# An antibody Fv against the β-sheet of NapD

The site on the chaperone NapD from Gallibacterium posed a mixed chemical problem. Its strands presented valines and a tyrosine beside histidines, glutamines and an acidic tail, so a binder had to cover hydrophobic surface while finding partners for the polar groups it took out of water. All structures and binding effects described here were computed, not measured.

Target sequence: MTDQITMENAEEWHVCGVVVQGRPEKLTQISEKLLEVPHTEIHGSDPVLGKLVVVMQSHNQRILLENMENARNIDGVINVSLVYHQQDLAD

Starting Fv: VH: QITLKESGPTLVKPTQTLTLTCTFSGFSLSTPIWRASWIRQPPGKALEWLASINWNDRKSNNPSLKSRLTVTKDTSKNQVVLTMTNMDPVDTATYYCARLLADLEAETTDLVWGQGTLVTVSS VL: DIQMTQSPSSLSTSVGDRVTITCRASQGIYSFLAWYQQKPGKAPKLLIYAASNLESGVASRFSGSGSGTDFTFTISSLQPEDVATYFCQQVYSSRWTFGQGTKLEIK

Structure prediction before any mutation:
């Protein structure tokens, strides 16, 4: 199919730790929507506080910014905070 | 209460391989979203980043040294290990490990350093 | 690699004076920046993390501010024990880079 840029073949790769806060009753739906985003994983949740621990990755930082903005628009999401970032460069 | 401790030989002969271990206490390497880094500082000189490894086993080496460096982790022992080959007297330095963590409660990055260990390379 | 440019490289001033040191990153790093103090023969001491957060046990006269590319470190009232070299560090890239340092002395 198309050549997919991956962690292994990219000249740079970005890994972000993101806290997604939403209405607690909507966390399951929010999680389902987040997992539709490429290279996105959920690493934990706090159902009382309505928080999800999310890892987002991409070869392009602009794509990550778009993915975070799209996450802010998911029904029930209150806030998306970038709390961790690592840029890795191919040597 | 979180501590990082560097351990390994304090004296190494030229051409030998150095192995340093960073042992974590009060923090588990099974925690998501962290990165451990190795840094050194030769006496009287600037800090130099060496290598790093994250919770997903993604590694990065300083390009000027990369053929000499190997970084690994052992989650069951709560350790990160640096191996540096072909040591030379110019590699005499204090070696540190450090850890970044996504602190989800504070919604910020948390940074902790070990105390460092002096490694002398001489005949 | 992300270059960290620090200014000034040295500074000589009086006890009680306000000290300002700046650090510029060659690209945006959000707030993923730390400030350190290092005295001769000693290990670096972390003072400020995440650009503006004071490390536990660090005196309140130390502060940091900034985001993006431009960062400022301030000592509100210089004390004799603050004689040291100060440097910034970005933690945005896995390839950590450090400012060249600012040597702070008392006149």
């Amino acid at each position: 199919m198309t050549d997919q840029i991956t962690m292994e073949n990219a000249e740079e790769w970005h890994v972000c730790g993101v806290v997604v806060q939403g209405r607690p009753e909507k966390l399951t739906q929010i999680s389902e929507k987040l997992l539709e985003v490429p290279h996105t994983e959920i690493h934990g949740s706090d159902p009382v506080l309505g928080k999800l621990v999310v890892v987002m990755q991409s070869h392009n930082q602009r794509i990550l910014l778009e993915n975070m903005e799209n996450a802010r628009n998911i029904d029930g999401v209150i806030n998306v905070s970038l709390v961790y970032h690592q840029q890795d460069l191919a040597d | 209460q979180i501590t990082l401790k560097e351990s390994g030989p304090t004296l190494v002969k030229p051409t030998q391989t150095l192995t340093l271990t960073c042992t974590f206490s009060g923090f588990s390497l099974s925690t998501p979203i962290w990165r451990a880094s190795w840094i050194r500082q030769p006496p009287g000189k600037a800090l130099e980043w060496l290598a790093s490894i994250n919770w997903n086993d993604r590694k990065s080496n300083n390009p000027s040294l990369k053929s000499r460096l190997t970084v690994t982790k052992d989650t069951s022992k709560n350790q990160v290990v640096l191996t540096m080959t072909n040591m030379d007297p110019v590699d005499t330095a204090t070696y540190y490990c450090a850890r970044l963590l996504a602190d989800l409660e504070a919604e910020t990055t948390d940074l902790v350093w070990g105390q460092g260990t002096l490694v002398t390379v001489s005949s | 690699d992300i270059q960290m440019t620090q200014s000034p490289s040295s500074l000589s001033t009086s006890v009680g004076d306000r000290v300002t040191i700046t650090c510029r990153a060659s690209q945006g790093i959000y707030s993923f920046l730390a400030w350190y103090q290092q005295k001769p023969g000693k290990a670096p001491k972390l003072l400020i993390y995440a650009a503006s957060n004071l490390e536990s046990g660090v005196a309140s006269r130390f502060s940091g501010s900034g985001s993006g590319t431009d960062f400022t470190f301030t000592i509100s009232s210089l004390q004799p024990e603050d004689v040291a070299t100060y440097f910034c560090q970005q933690v945005y890239s896995s390839r950590w880079t450090f400012g060249q340092g600012t040597k702070l002395e008392i006149k």

Binder residues carry H: for the heavy chain or L: for the light chain, and target residues have no prefix. Numbering is sequential along each chain, not by an antibody scheme. Each variant was built on the best design so far, the incumbent, and compared with it.

## The heavy-chain loops and the face of the sheet

Variant H:I33F had lower predicted affinity for NapD than the incumbent. In CDR-H1, the isoleucine had rested against V55 and Y84. The phenylalanine kept V55 but exchanged Y84 for H43. Elsewhere, H:R35 lost its salt bridge to D88 and H:T109 its hydrogen bonds to the V83 backbone, suggesting that the ring was accommodated at a cost to other contacts.

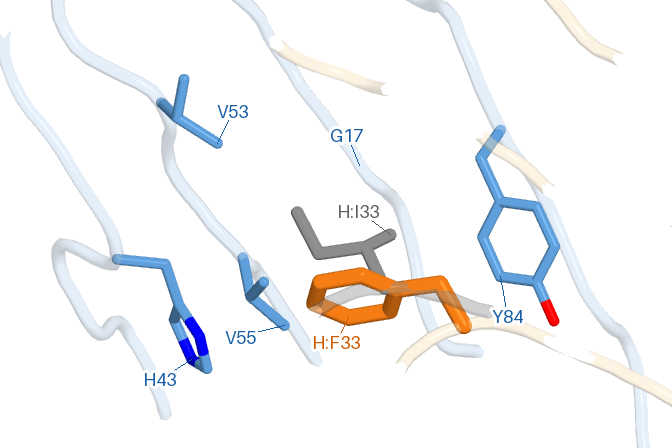
H:I33F near G17, H43, V53, V55 and Y84, with the old side chain gray, the new one orange and target residues blue. Throughout, dashed lines are the polar contacts of just the one model drawn; some don't hold up in repeat predictions, and the text doesn't count them.

With H:L111I, the binder was predicted to hold the target about as tightly, and the incumbent stayed. Neither isomer made a steady target contact from this CDR-H3 position.

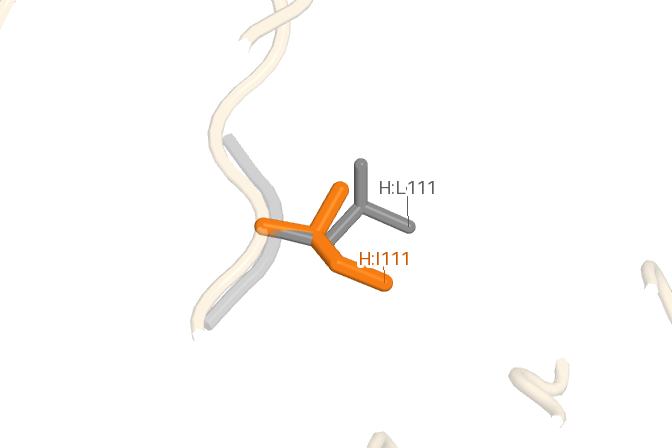
H:L111I, with no target residue close enough to be drawn.

Modeling suggested that the binder lost affinity upon H:I33W. The indole kept V55 and Y84 and also reached G17, but H:W55 left V15, and backbone hydrogen bonds from H:T109 to V83 and from L:V91 to Q86 disappeared. Its bulk may have disturbed the surrounding fit.

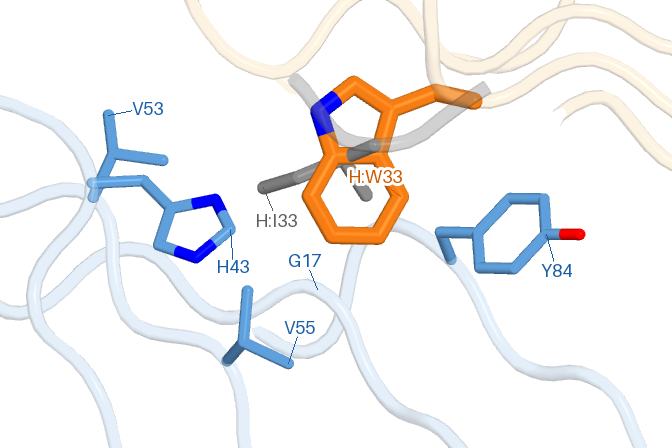
H:I33W beside G17, H43, V53, V55 and Y84.

## Along the strand from V83 to L89

Introduced into the incumbent, L:Y92R produced a loss in predicted binding. The CDR-L3 tyrosine had lain against H85 and Q87 and hydrogen-bonded to Q61 and H85. Arginine preserved much of this, along with the backbone pairing to Q87, but gave up the H85 hydrogen bond and the Q87 packing. H:T109 also lost its bonds to V83. A flexible cation was probably a poor substitute for the flat phenol.

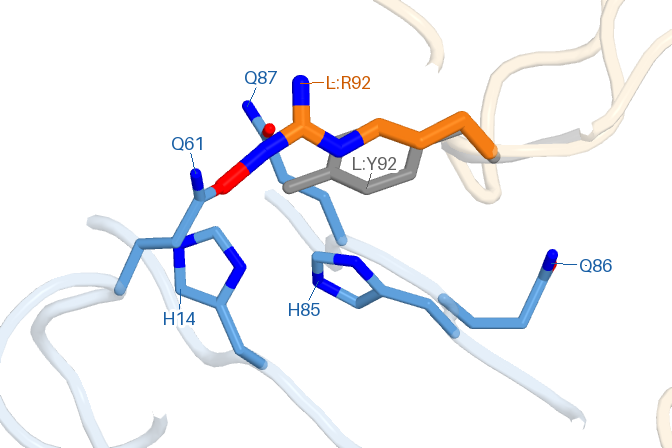
L:Y92R among H14, Q61, H85, Q86 and Q87.

Variant H:W34L came out below the incumbent in computed affinity. The tryptophan had only grazed Y84, and leucine made no steady target contact, so direct packing explained little. The bonds from H:T109 to V83 and from L:V91 to Q86 were lost, hinting that the indole helped position the binding loops.

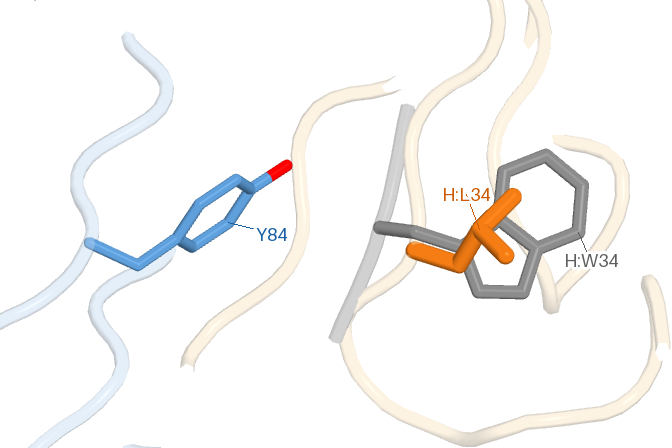
H:W34L near Y84.

With H:W34V, the modeled binder also held the target less tightly. Valine had no steady contact either, and the same bonds to V83 and Q86 went missing, although H:N54 and H:N61 gained hydrogen bonds to D88 and D91, respectively. The agreement between these smaller replacements supported a structural role for the tryptophan.

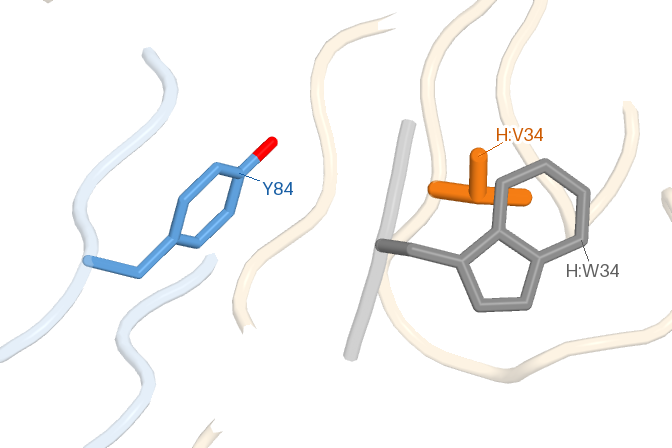
H:W34V near Y84.

Modeling indicated a large loss of affinity upon L:S93W. The CDR-L3 serine had hydrogen-bonded to the backbone of Q87. Tryptophan still bonded to that residue, though no longer to its backbone, and lay across Q87 and L89. Meanwhile, L:Y92 lost its packing against Q87 and H:T109 its backbone pairing with V83. The indole may have crowded its neighbor.

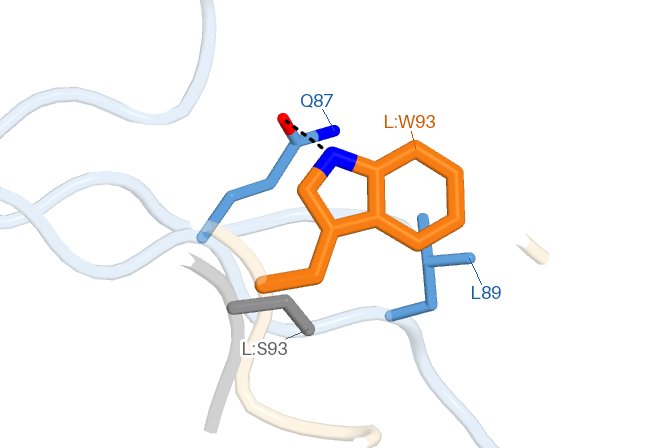
L:S93W beside Q87 and L89.

Introduced together, H:R35E, L:S93M and L:S94P produced a large loss in predicted binding. No reliable bound arrangement emerged, leaving only the old contacts to reason from. Glutamate put a negative charge where arginine had paired with D88, methionine replaced a serine bonded to Q87, and proline removed the hydroxyl and amide hydrogen of a serine bonded to Q87 and D88. Any of these could have contributed.

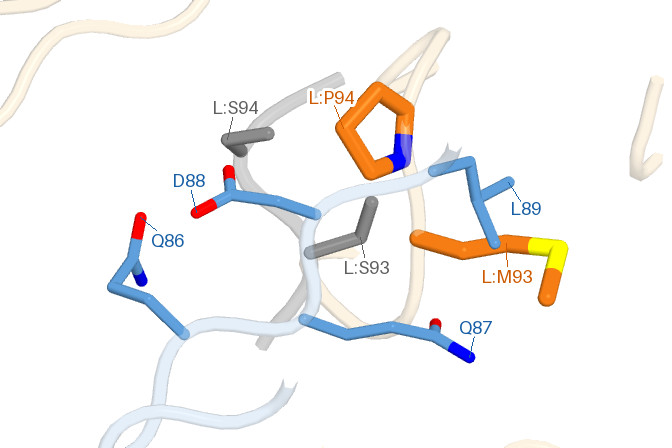
L:S94P and L:S93M near Q86, Q87, D88 and L89, with the variant laid onto the earlier design's pose.

## The hydrophobic center and its polar rim

The variant combining H:R58L, L:F32S and L:S93Q had lower predicted affinity than the incumbent. In CDR-H2, leucine kept the arginine's packing against M7, W13 and D88 but could not form its salt bridge. In CDR-L1, the phenylalanine had covered L82 through H85, whereas serine only brushed H85. The glutamine contacted Q87 and L89 without the old bond to the Q87 backbone. Their separate costs could not be resolved.

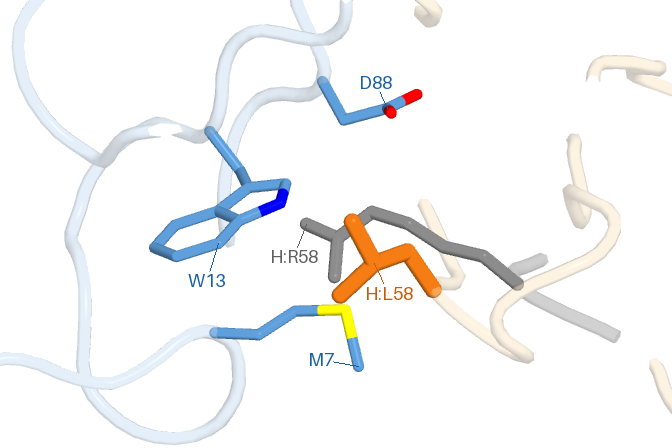
H:R58L beside M7, W13 and D88.

With H:I33A, the binder was predicted to bind far less tightly, and it could not be placed on the target with confidence. A methyl group was presumably too short to replace the isoleucine's packing against V55 and Y84.

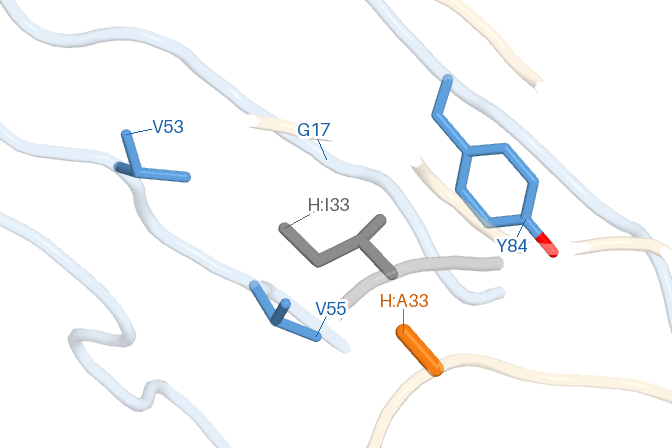
H:I33A near G17, V53, V55 and Y84.

Modeling suggested that, upon H:I33F, H:A106E and H:T109L together, the binder gained greatly in affinity, and this variant became the incumbent. The phenylalanine now reached H43 while keeping both V55 and Y84. In CDR-H3, H:E106 made no steady contact, like the alanine before it, and H:L109 merely skimmed V83, where threonine had hydrogen-bonded. H:R35 exchanged Q86 and D88 for the H85 backbone, while H:N54 took up both of its former partners.

Since H:I33F alone had lowered predicted affinity, the gain evidently needed one or both companion changes, perhaps to let the ring settle differently. The H:T109 hydrogen bonds, missing in so many weaker variants, proved dispensable in this setting.

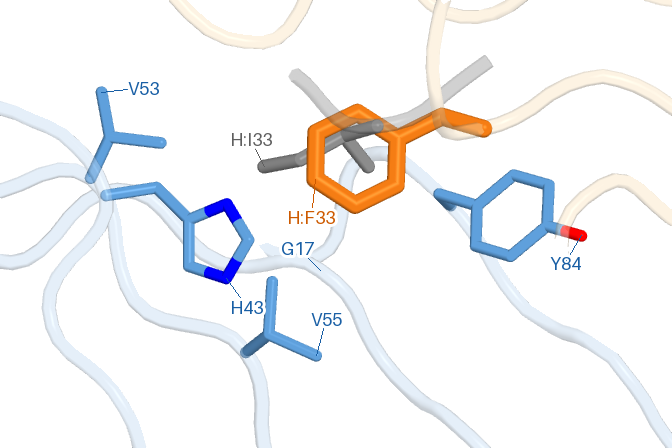
H:I33F in the combined variant, with G17, H43, V53, V55 and Y84.

Introduced into this new incumbent, H:R58K produced a gain in predicted binding and was carried forward. The arginine had by then been hydrogen-bonding to the backbones of M7, A10 and E11 and touching M7, W13 and D88. Lysine kept only the D88 contact. Elsewhere, H:E105 gained a backbone hydrogen bond to K51, L:Y92 reached H14 and L:R95 met L89, while other contacts lapsed, including the bond from H:N54 to D88. Releasing the target's N-terminal segment may have helped the Fv seat itself, but the contacts gave no clear explanation.

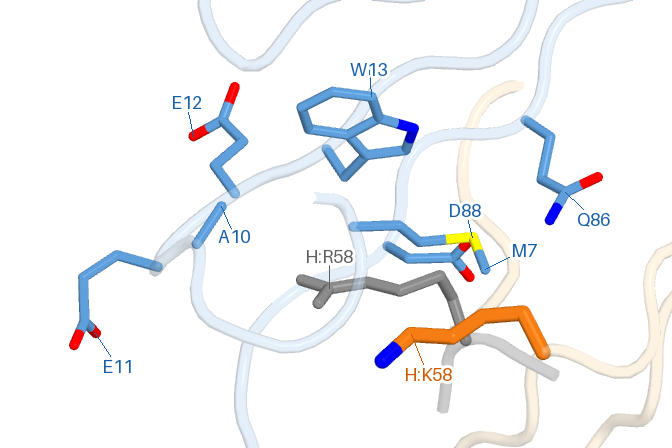
H:R58K with M7, A10, E11, E12, W13, Q86 and D88.

## The side chains around Y84 and H85

The variant carrying H:F33V, H:E107L and L:F32S had far lower computed affinity than the incumbent. Valine retained Y84 but lost the ring's contacts with V53 and V55. Leucine touched V19 and V83 but gave up the glutamate's hydrogen bond to S81, and serine again scarcely reached H85. The whole binder shifted, plausibly because aromatic packing had been removed from both chains, though no single change could be blamed.

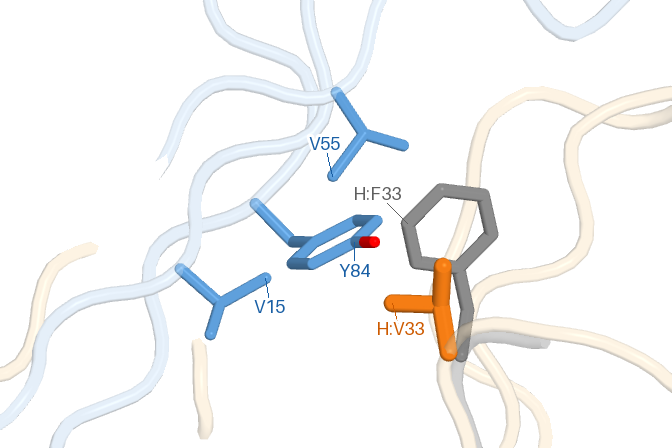
H:F33V near V15, V55 and Y84, with the old binder laid onto the new pose.

With L:F32V alone, the binder was expected to bind far less tightly, and no dependable complex was obtained. The phenylalanine had spanned L82, V83, Y84 and H85. Valine was hydrophobic too, so the result suggested that this stretch needed the ring's reach and breadth.

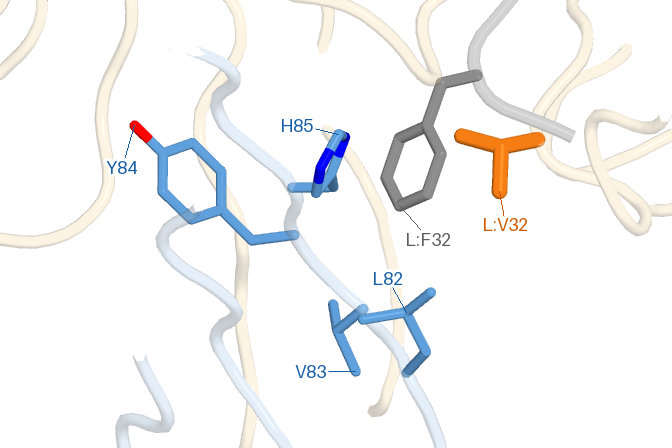
L:F32V beside L82, V83, Y84 and H85.

Upon H:R35W, H:N56M and L:S93T, modeling pointed to a large loss of affinity. Tryptophan lay against V15, Y84 and Q86 in place of the arginine's bond to the H85 backbone. Methionine touched M7, whereas asparagine had bonded to Q86, and threonine stayed against Q87 without the serine's hydrogen bonds. Each change sacrificed hydrogen bonding, and the new packing apparently did not repay the combined cost.

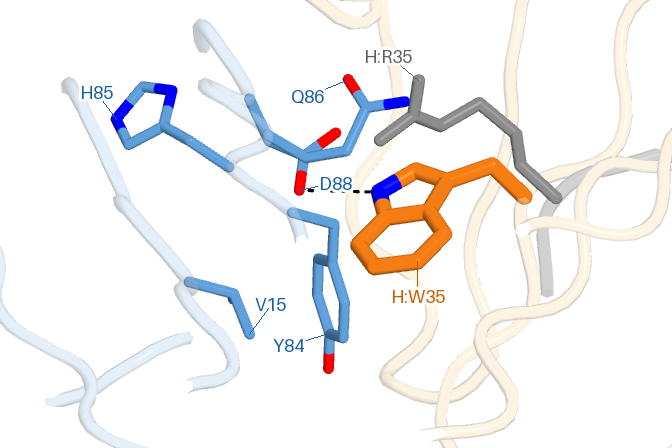
H:R35W among V15, Y84, H85, Q86 and D88.

## The whole interface

The best design overall carried H:I33F, H:R58K, H:A106E and H:T109L, with the light chain unchanged. Its predicted binding was far better than that of the starting Fv, and its interface was modeled with confidence.

Final Fv: VH: QITLKESGPTLVKPTQTLTLTCTFSGFSLSTPFWRASWIRQPPGKALEWLASINWNDKKSNNPSLKSRLTVTKDTSKNQVVLTMTNMDPVDTATYYCARLLADLEEETLDLVWGQGTLVTVSS VL: DIQMTQSPSSLSTSVGDRVTITCRASQGIYSFLAWYQQKPGKAPKLLIYAASNLESGVASRFSGSGSGTDFTFTISSLQPEDVATYFCQQVYSSRWTFGQGTKLEIK

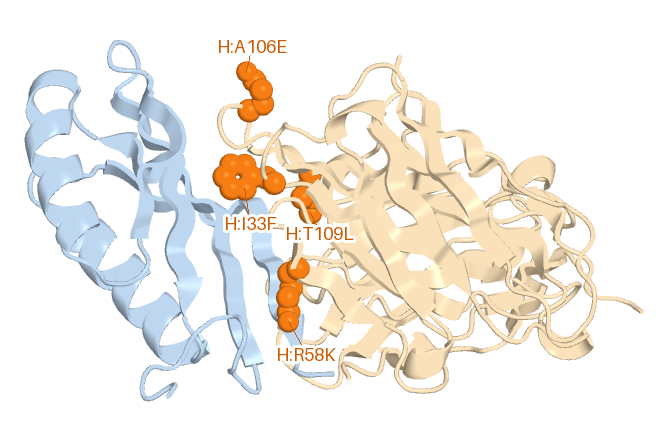
The final complex, with the target pale blue, the binder pale orange and side chains that differ from the start as orange spheres.

The predictions favored well-fitted hydrophobic cover over the sheet. H:F33 lay on V53, V55 and Y84, the unvaried H:L104 covered G17 through V19, V53 and V83, and L:F32 spanned L82 through H85. Phenylalanine at H:33 was favored only alongside the CDR-H3 changes, while the ring at L:32 was supported by a single change. Tryptophan was preferred at H:34, probably as a support for the loops.

From H85 to D88, the predictions favored polar partners: tyrosine at L:92, serine at L:93 and lysine at H:58. H:R35, H:N56 and L:S94 also supplied hydrogen bonds there, though they were changed only in combinations. The models argued against shrinking H:33, H:34 or L:32, putting tryptophan at H:33 or L:93, and trading the hydrogen bonds along this strand for hydrophobic bulk.